# Fitting a nanobody to valyl-tRNA synthetase

A largely helical surface that mixes nonpolar, polar and charged side chains poses an awkward problem: a binder must cover the greasy parts without stranding polar groups away from water. Here that surface belongs to a betaproteobacterial valyl-tRNA synthetase, and the binder is a nanobody. The structures and outcomes all come from computer prediction, with no binding measured.

Target sequence: MNRAFLLAVTLAVSAPDVMAQEVSEGVKRACRSTADQTARTIAYAKRAKLDPASQVRKVADSWLEGVQTHMLLSASRADHLSEGELAALGYSYCVERRPTNVR

Starting nanobody: QVQLQESGGGLVQAGGSLRLSCAASGSISNGDIVGWYRQAPGKQREFVAISEGEDTLYAGSVKGRFTISRDNAKNTVYLQMNSLEPEDTAVYYCNVMKGSNSYWGQGTQVTVSA

Folding the sequences together gives this model.
């Protein structure tokens, strides 16, 4: 269901429930997919003794590319992070830095 | 909305050095990810160096020869390039990732002659 204008209705009653709409299912899917794929690629590159930055395929979206770049830097600083730890860090970063004008 | 302008490129002999600068029209903070990328003729743009806060990461081909740095008070990112090789010939692009946005400069040509 399209809920684009619920915000306009809620002057006194239900201002759009920002918490319920702040992390949409689309945002969660994009962040989980990007973080998991990036973490998997970094972990593979480390096991194969490849440069992780050369193995991560940059996505076209600036927000999600920023997530990938942050994860690469985090992995280089903390060499012992597991794939799961890196994915969790990437997911949290992704949700936190999502575009302000996208639901 | 941040505009970036690279400078410092040019023609240099193999073994020489260059320092690239990237001036930003807006503020650069430690939470921003800054980087240098390069594109040689007929090739895809490739990662050279990136930095976030005090963390840095370099492409293997430039590690030990190139150094990324920044001066947040001057809104400027630098790339010191030492021991240049002909294979370093490319257009070098500055990148700043700020929040969910990514900004790119127009690039500066670096040409390393044998």
């Amino acid at each position: 269901m399209n809920r684009a204008f619920l915000l306009a209705v809620t002057l006194a009653v239900s201002a759009p429930d920002v918490m319920a709409q702040e992390v949409s299912e689309g945002v969660k899917r994009a962040c989980r997919s990007t973080a998991d794929q990036t973490a998997r690629t970094i972990a593979y590159a480390k096991r194969a003794k490849l440069d992780p930055a050369s193995q991560v395929r940059k996505v076209a979206d600036s927000w999600l590319e920023g997530v990938q770049t942050h994860m690469l830097l985090s992995a280089s600083r903390a060499d012992h992070l597991s794939e799961g730890e890196l994915a969790a860090l990437g997911y949290s970063y992704c949700v936190e830095r999502r575009p302000t004008n996208v639901r | 909305q941040v505009q970036l302008q690279e400078s410092g490129g040019g023609l240099v002999q193999a073994g020489g050095s260059l320092r690239l600068s990237c001036a930003a029209s807006g503020s650069i903070s430690n939470g921003d990810i800054v980087g240098w990328y390069r594109q040689a003729p007929g090739k895809q743009r490739e990662f050279v160096a990136i930095s976030e806060g005090e963390d840095t990461l370099y492409a293997g081909s430039v590690k030990g020869r190139f150094t990324i740095s920044r001066d947040n008070a001057k809104n400027t990112v630098y790339l010191q390039m030492n021991s240049l090789e002909p294979e370093d010939t490319a257009v070098y692009y500055c990148n700043v990732m700020k929040g969910s946005n990514s900004y790119w400069g127009q690039g500066t040509q670096v040409t390393v002659s044998a």

Numbering runs sequentially along each chain, not by an antibody scheme. Residues are the nanobody's unless marked as the target's.

At the start, Ile33 in CDR1 rests on target Thr69 and His70, and framework Phe47 on target Ala53. In CDR2, Ile50 meets target Leu73, Glu52 hydrogen-bonds to target His70, and Asp55 forms a salt bridge with target Arg77. In CDR3, Met97 lies against target Glu65, and Ser100 against target Trp63 and Pro99. This design is the current lead until a mutant surpasses it.

## 1. Leu57 and Gly99

With histidine in place of Leu57 and tyrosine in place of Gly99, predicted binding drops sharply. Leu57, in CDR2, grazes target Ala53, Leu72, Leu73 and Ser76, while Gly99, in CDR3, brushes target Arg97. The mutant cannot be placed reliably, and either mutation could be responsible.

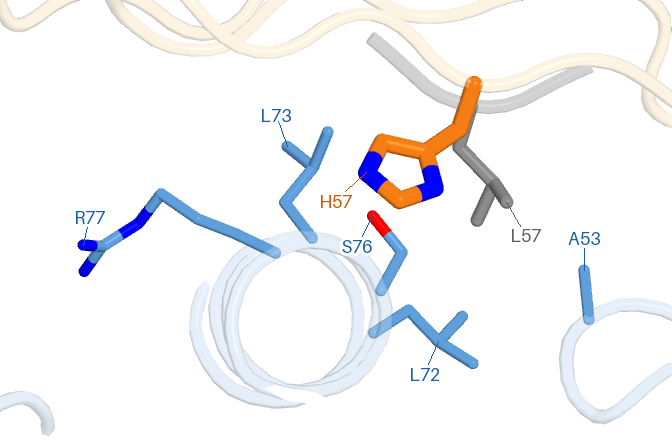
Histidine in place of Leu57, overlaid on the earlier pose near target Leu72 and Leu73, with the old side chain gray, the new one orange and target residues blue. Throughout, dashed lines are the polar contacts of just the one model drawn; the text goes by what most predictions agree on, which may be fewer bonds.

## 2. Gly99 and Ser100

Serine in place of Gly99 and isoleucine in place of Ser100 are expected to leave a much weaker binder. No dependable pose preserves the contacts with target Trp63 and Pro99. This stretch of CDR3 may need small residues, though the two mutations cannot be separated.

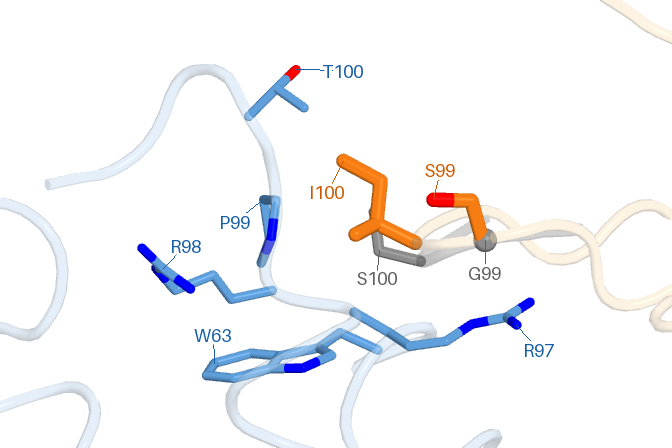
Serine in place of Gly99 and isoleucine in place of Ser100, overlaid on the earlier pose near target Trp63, Arg97 and Pro99.

## 3. Leu57

With asparagine in place of Leu57, affinity is estimated to be far lower than the current lead's. No clear binding mode emerges. Asparagine is about leucine's size but polar, suggesting that even light contact with the target's leucines favors hydrocarbon.

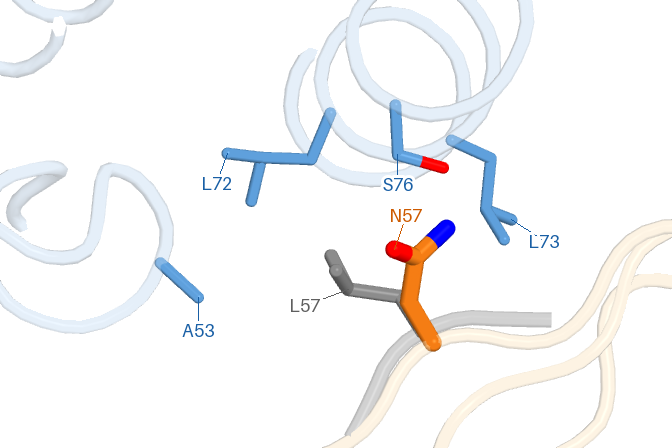
Asparagine in place of Leu57, overlaid on the earlier pose near target Ala53, Leu72 and Leu73.

## 4. Met97 and Asn101

With phenylalanine in place of Met97 and aspartate in place of Asn101, the nanobody is predicted to bind more avidly than the current lead. Methionine meets only target Glu65, whereas the ring also covers target Gly66 and Thr69. Glycine leaves the helix backbone exposed, which plausibly suits a flat ring. Asp101 skims target Ser62, where Asn101 has no steady partner.

Elsewhere, Gly31 gains a backbone hydrogen bond to target Arg97, and Ser102 settles against target Ser62. Neither mutation can take sole credit, and both are carried forward.

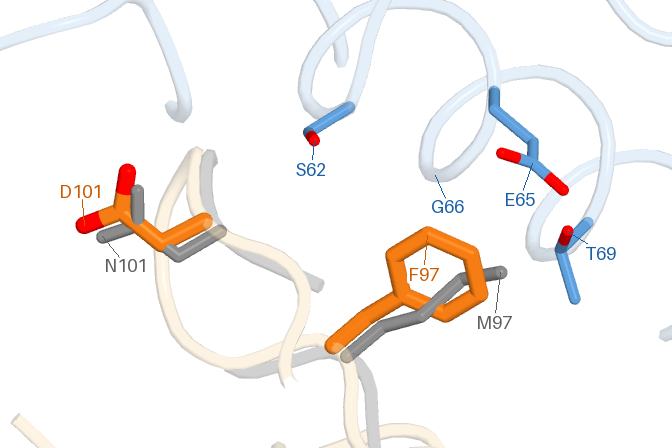
Phenylalanine in place of Met97 and aspartate in place of Asn101, beside target Ser62, Glu65, Gly66 and Thr69.

## 5. Leu57

If the binder acquires alanine in place of Leu57, the modelled complex becomes much less stable. In the current lead, Leu57 rests on target Leu72. A methyl group probably cannot reach that far, and the mutant has no trustworthy pose.

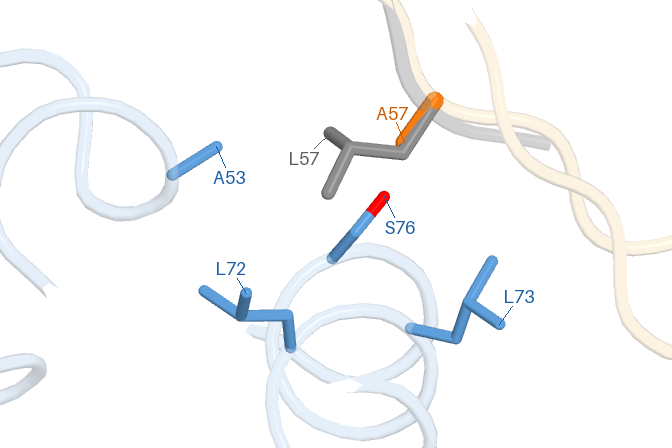
Alanine in place of Leu57, overlaid on the earlier pose near target Leu72 and Leu73.

## 6. Phe97

With tryptophan in place of Phe97, binding is expected to decrease. Tryptophan keeps target Glu65 and Gly66 but loses target Thr69. It hydrogen-bonds to the backbone of target Ser62, a residue that Ser100's backbone now bonds to as well. The added bonds apparently do not offset a poorer fit of the larger ring.

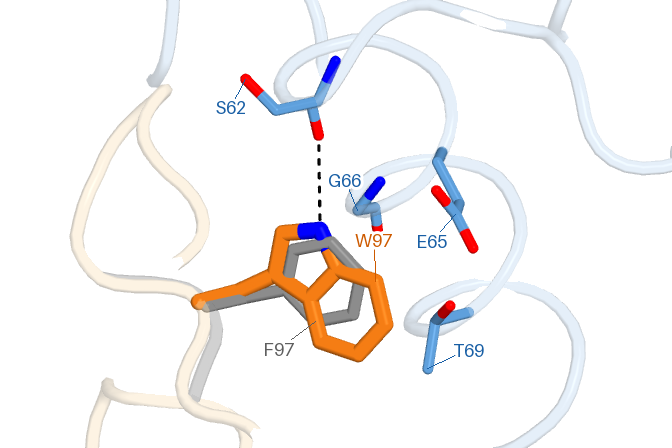
Tryptophan in place of Phe97, beside target Ser62, Glu65, Gly66 and Thr69.

## 7. Ile50

With leucine in place of Ile50, predicted binding rises. Leucine retains target Leu73 and adds target Thr69, while Ile33 also gains contact with target Leu73. Moving the branch point one carbon outward seems to fit the same nonpolar bulk more snugly against the helix. Leu50 joins the current lead.

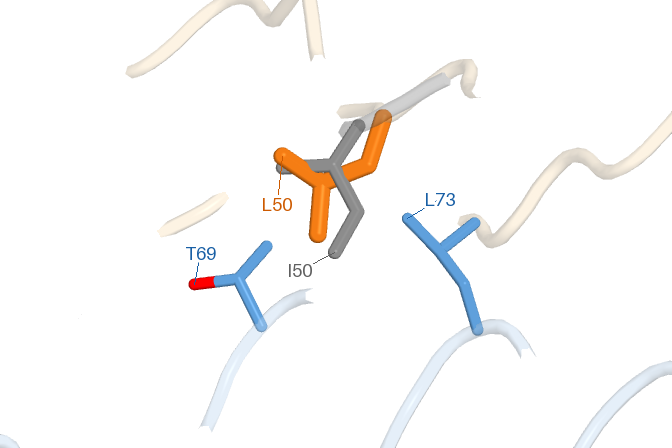
Leucine in place of Ile50, beside target Thr69 and Leu73.

## 8. Phe97 and Ser100

Glutamine in place of Phe97 and glutamate in place of Ser100 are predicted to leave a far weaker binder. In the current lead, Ser100 nestles against target Trp63 and Pro99, its backbone hydrogen-bonding to target Ser62 and Trp63. The mutant's placement is uncertain. Losing the ring, crowding a charge into that spot, or both could explain it.

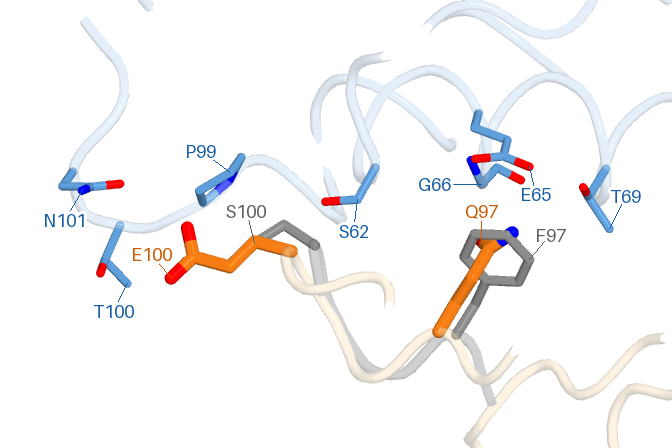
Glutamine in place of Phe97 and glutamate in place of Ser100, with target Ser62, Gly66 and Pro99.

## 9. Phe97

With asparagine in place of Phe97, estimated affinity falls far below the current lead's. No convincing pose remains. A short polar amide is probably a poor substitute for a ring spanning target Glu65, Gly66 and Thr69.

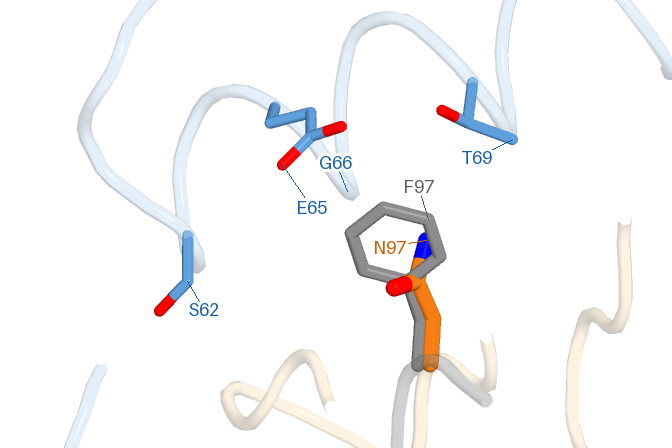
Asparagine in place of Phe97, with target Glu65, Gly66 and Thr69.

## 10. Phe97

The nanobody with isoleucine in place of Phe97 is expected to bind much less avidly. Isoleucine keeps target Gly66 but loses target Glu65 and Thr69. Being nonpolar appears insufficient without the ring's reach and flat face.

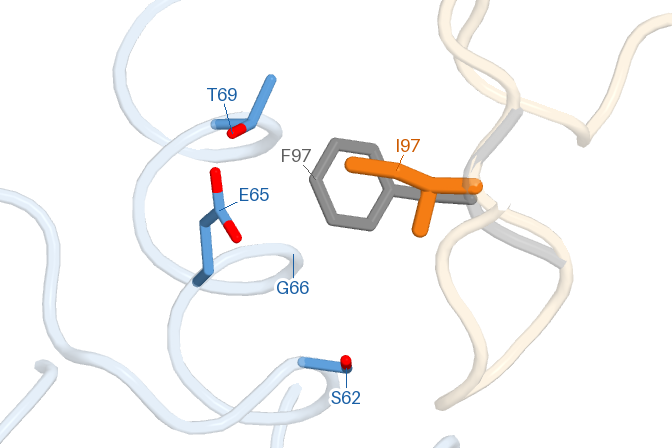
Isoleucine in place of Phe97, with target Glu65, Gly66 and Thr69.

## 11. Leu50 and Ser100

Given glutamine in place of Leu50 and valine in place of Ser100, the complex is computed to be far less stable. It has no well-defined arrangement. Glutamine may spoil the packing against target Thr69 and Leu73, or branched valine may crowd the loop beside target Trp63.

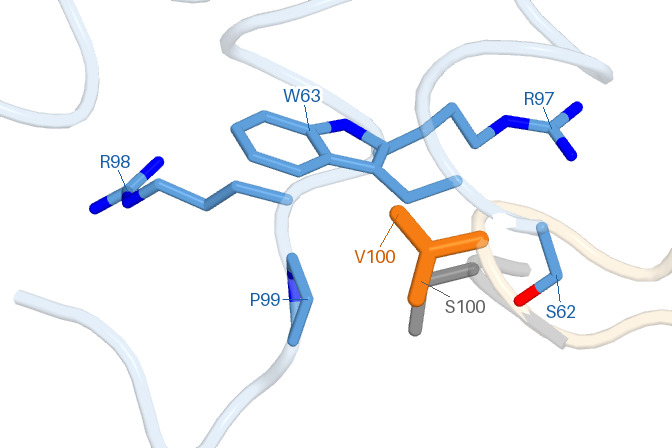
Valine in place of Ser100, overlaid on the earlier pose near target Ser62, Trp63 and Pro99.

## 12. Asp101

With serine in place of Asp101, binding is expected to stay about level. Both residues only skim target Ser62, so the charge seems dispensable. This hints that Phe97 matters more in mutant 4. The current lead keeps Asp101.

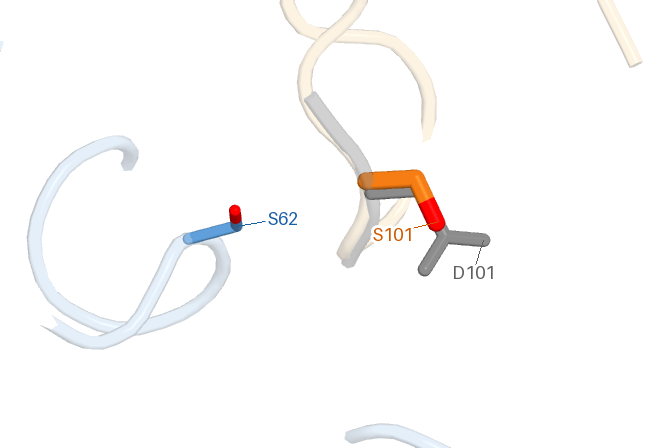
Serine in place of Asp101, beside target Ser62.

## 13. Leu57

With histidine in place of Leu57, now on its own, modelled binding drops steeply. The contact with target Leu72 gives way to an unresolved pose. The polar ring is enough to harm this lead, so it may also account for mutant 1.

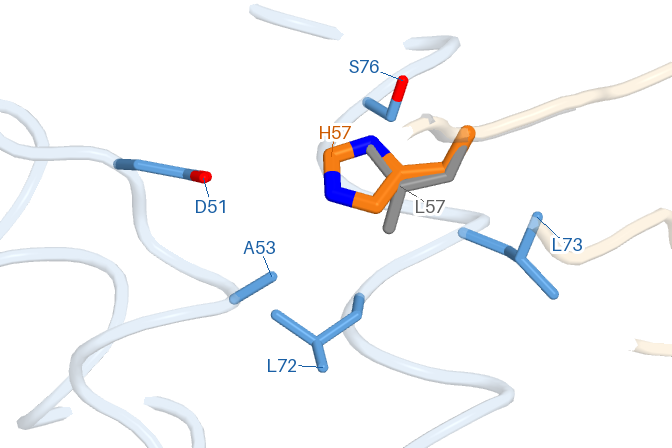
Histidine in place of Leu57, overlaid on the earlier pose near target Ala53, Leu72 and Ser76.

## 14. Asp55 and Leu57

Lysine in place of Asp55 and methionine in place of Leu57 are predicted to make a much weaker binder. Lysine puts a positive charge where aspartate pairs with target Arg77, and no reliable pose is found. Repulsion is plausible, but methionine may also fit target Leu72 poorly.

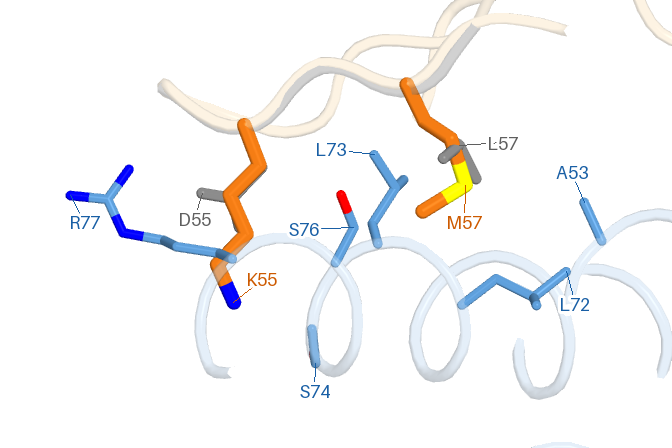
Lysine in place of Asp55 and methionine in place of Leu57, overlaid on the earlier pose near target Leu72 and Arg77.

## 15. Leu57

With tyrosine in place of Leu57, affinity is estimated to be far lower. The mutant finds no settled position. Tyrosine may be too bulky and rigid for the space beside target Leu72.

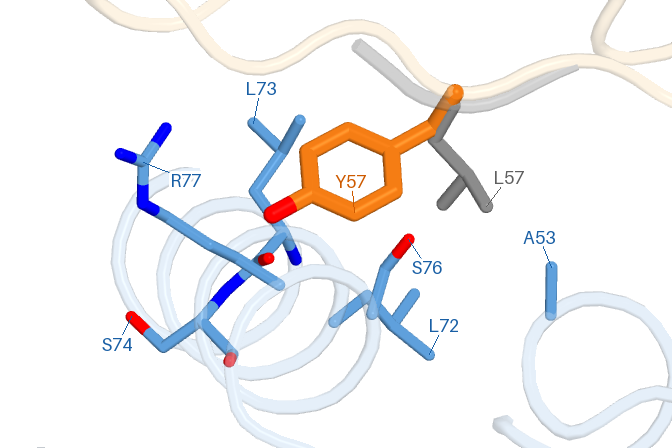
Tyrosine in place of Leu57, overlaid on the earlier pose near target Leu72, Leu73 and Ser76.

## 16. Leu57 and Ser102

With lysine in place of Leu57 and glycine in place of Ser102, the nanobody is predicted to bind about as avidly as the current lead, but in a different pose. Lys57 leaves target Leu72 to lie against target Asp79 and Leu81, hydrogen-bond to the backbone of target His80 and form a salt bridge with target Glu85. Position 102 shifts from grazing target Ser62 to grazing target Tyr91 and Ser92. The tie therefore does not show that lysine suits the original site, and neither mutation is kept.

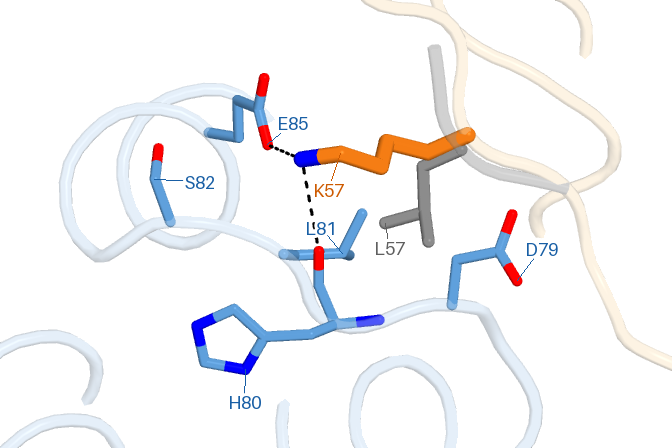
Lysine in place of Leu57, with the old binder overlaid on the new pose near target Asp79, His80, Leu81 and Glu85.

## 17. Leu50

If the binder acquires arginine in place of Leu50, the predicted complex is much less stable. No credible pose emerges, probably because a long, charged side chain is costly to bury against target Thr69 and Leu73.

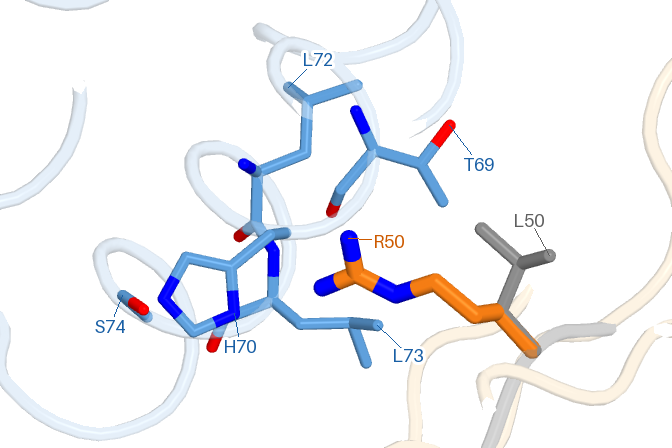
Arginine in place of Leu50, overlaid on the earlier pose near target Thr69, His70 and Leu73.

## 18. Ser102

With phenylalanine in place of Ser102, binding is expected to increase. Serine only brushes target Ser62, whereas this new CDR3 ring covers target Ser62, Glu65 and Gly66. Phe97 trades target Glu65 and Thr69 for target Trp63 and Tyr93, and Thr56 gains a backbone hydrogen bond to target Ser76. The rings appear to share the helix face, letting Phe97 reach aromatic partners. Phe102 is kept.

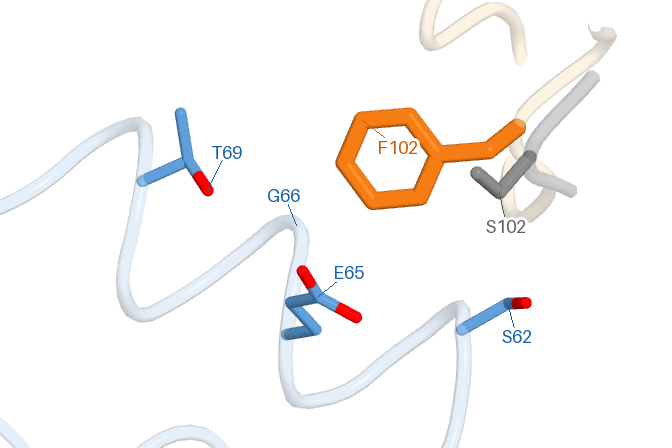
Phenylalanine in place of Ser102, beside target Ser62, Glu65 and Gly66.

## What this target wants

The best design is mutant 18, which carries Leu50, Phe97, Asp101 and Phe102. It is predicted to bind far better than the starting nanobody, with a confidently modelled interface.

Final sequence: QVQLQESGGGLVQAGGSLRLSCAASGSISNGDIVGWYRQAPGKQREFVALSEGEDTLYAGSVKGRFTISRDNAKNTVYLQMNSLEPEDTAVYYCNVFKGSDFYWGQGTQVTVSA

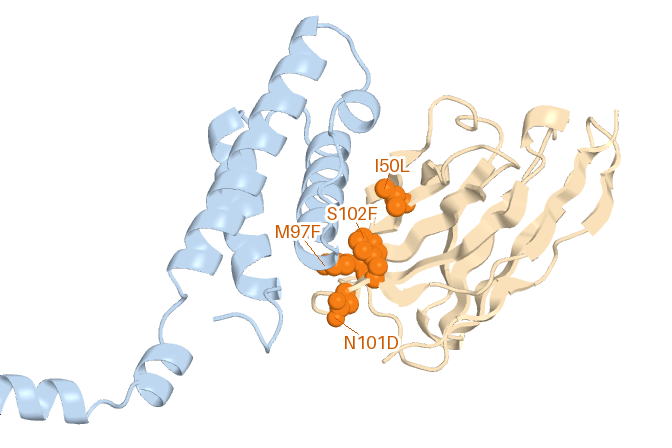
The whole final complex, with the target pale blue, the binder pale orange and side chains that differ from the start as orange spheres.

The predictions favor aliphatic side chains against target Thr69, Leu72 and Leu73, supplied by Ile33, Leu50 and Leu57, and phenylalanines at 97 and 102 around target Gly66. The favored pose also pairs Asp55 with target Arg77 and Glu52 with target His70, while the small Gly99 and Ser100 make backbone hydrogen bonds to target Arg97 and Trp63, respectively. The evidence is thinner for Ile33 and Glu52, which are never mutated, and for positions 55, 99 and 100, which change only alongside another mutation. Position 101 accepts aspartate or serine.

The predictions argue against replacing Leu57 in this pose, placing arginine at 50, or exchanging Phe97 for something smaller, more polar or bulkier. More tentatively, they disfavor reversing the charge at 55 or enlarging residues 99 and 100.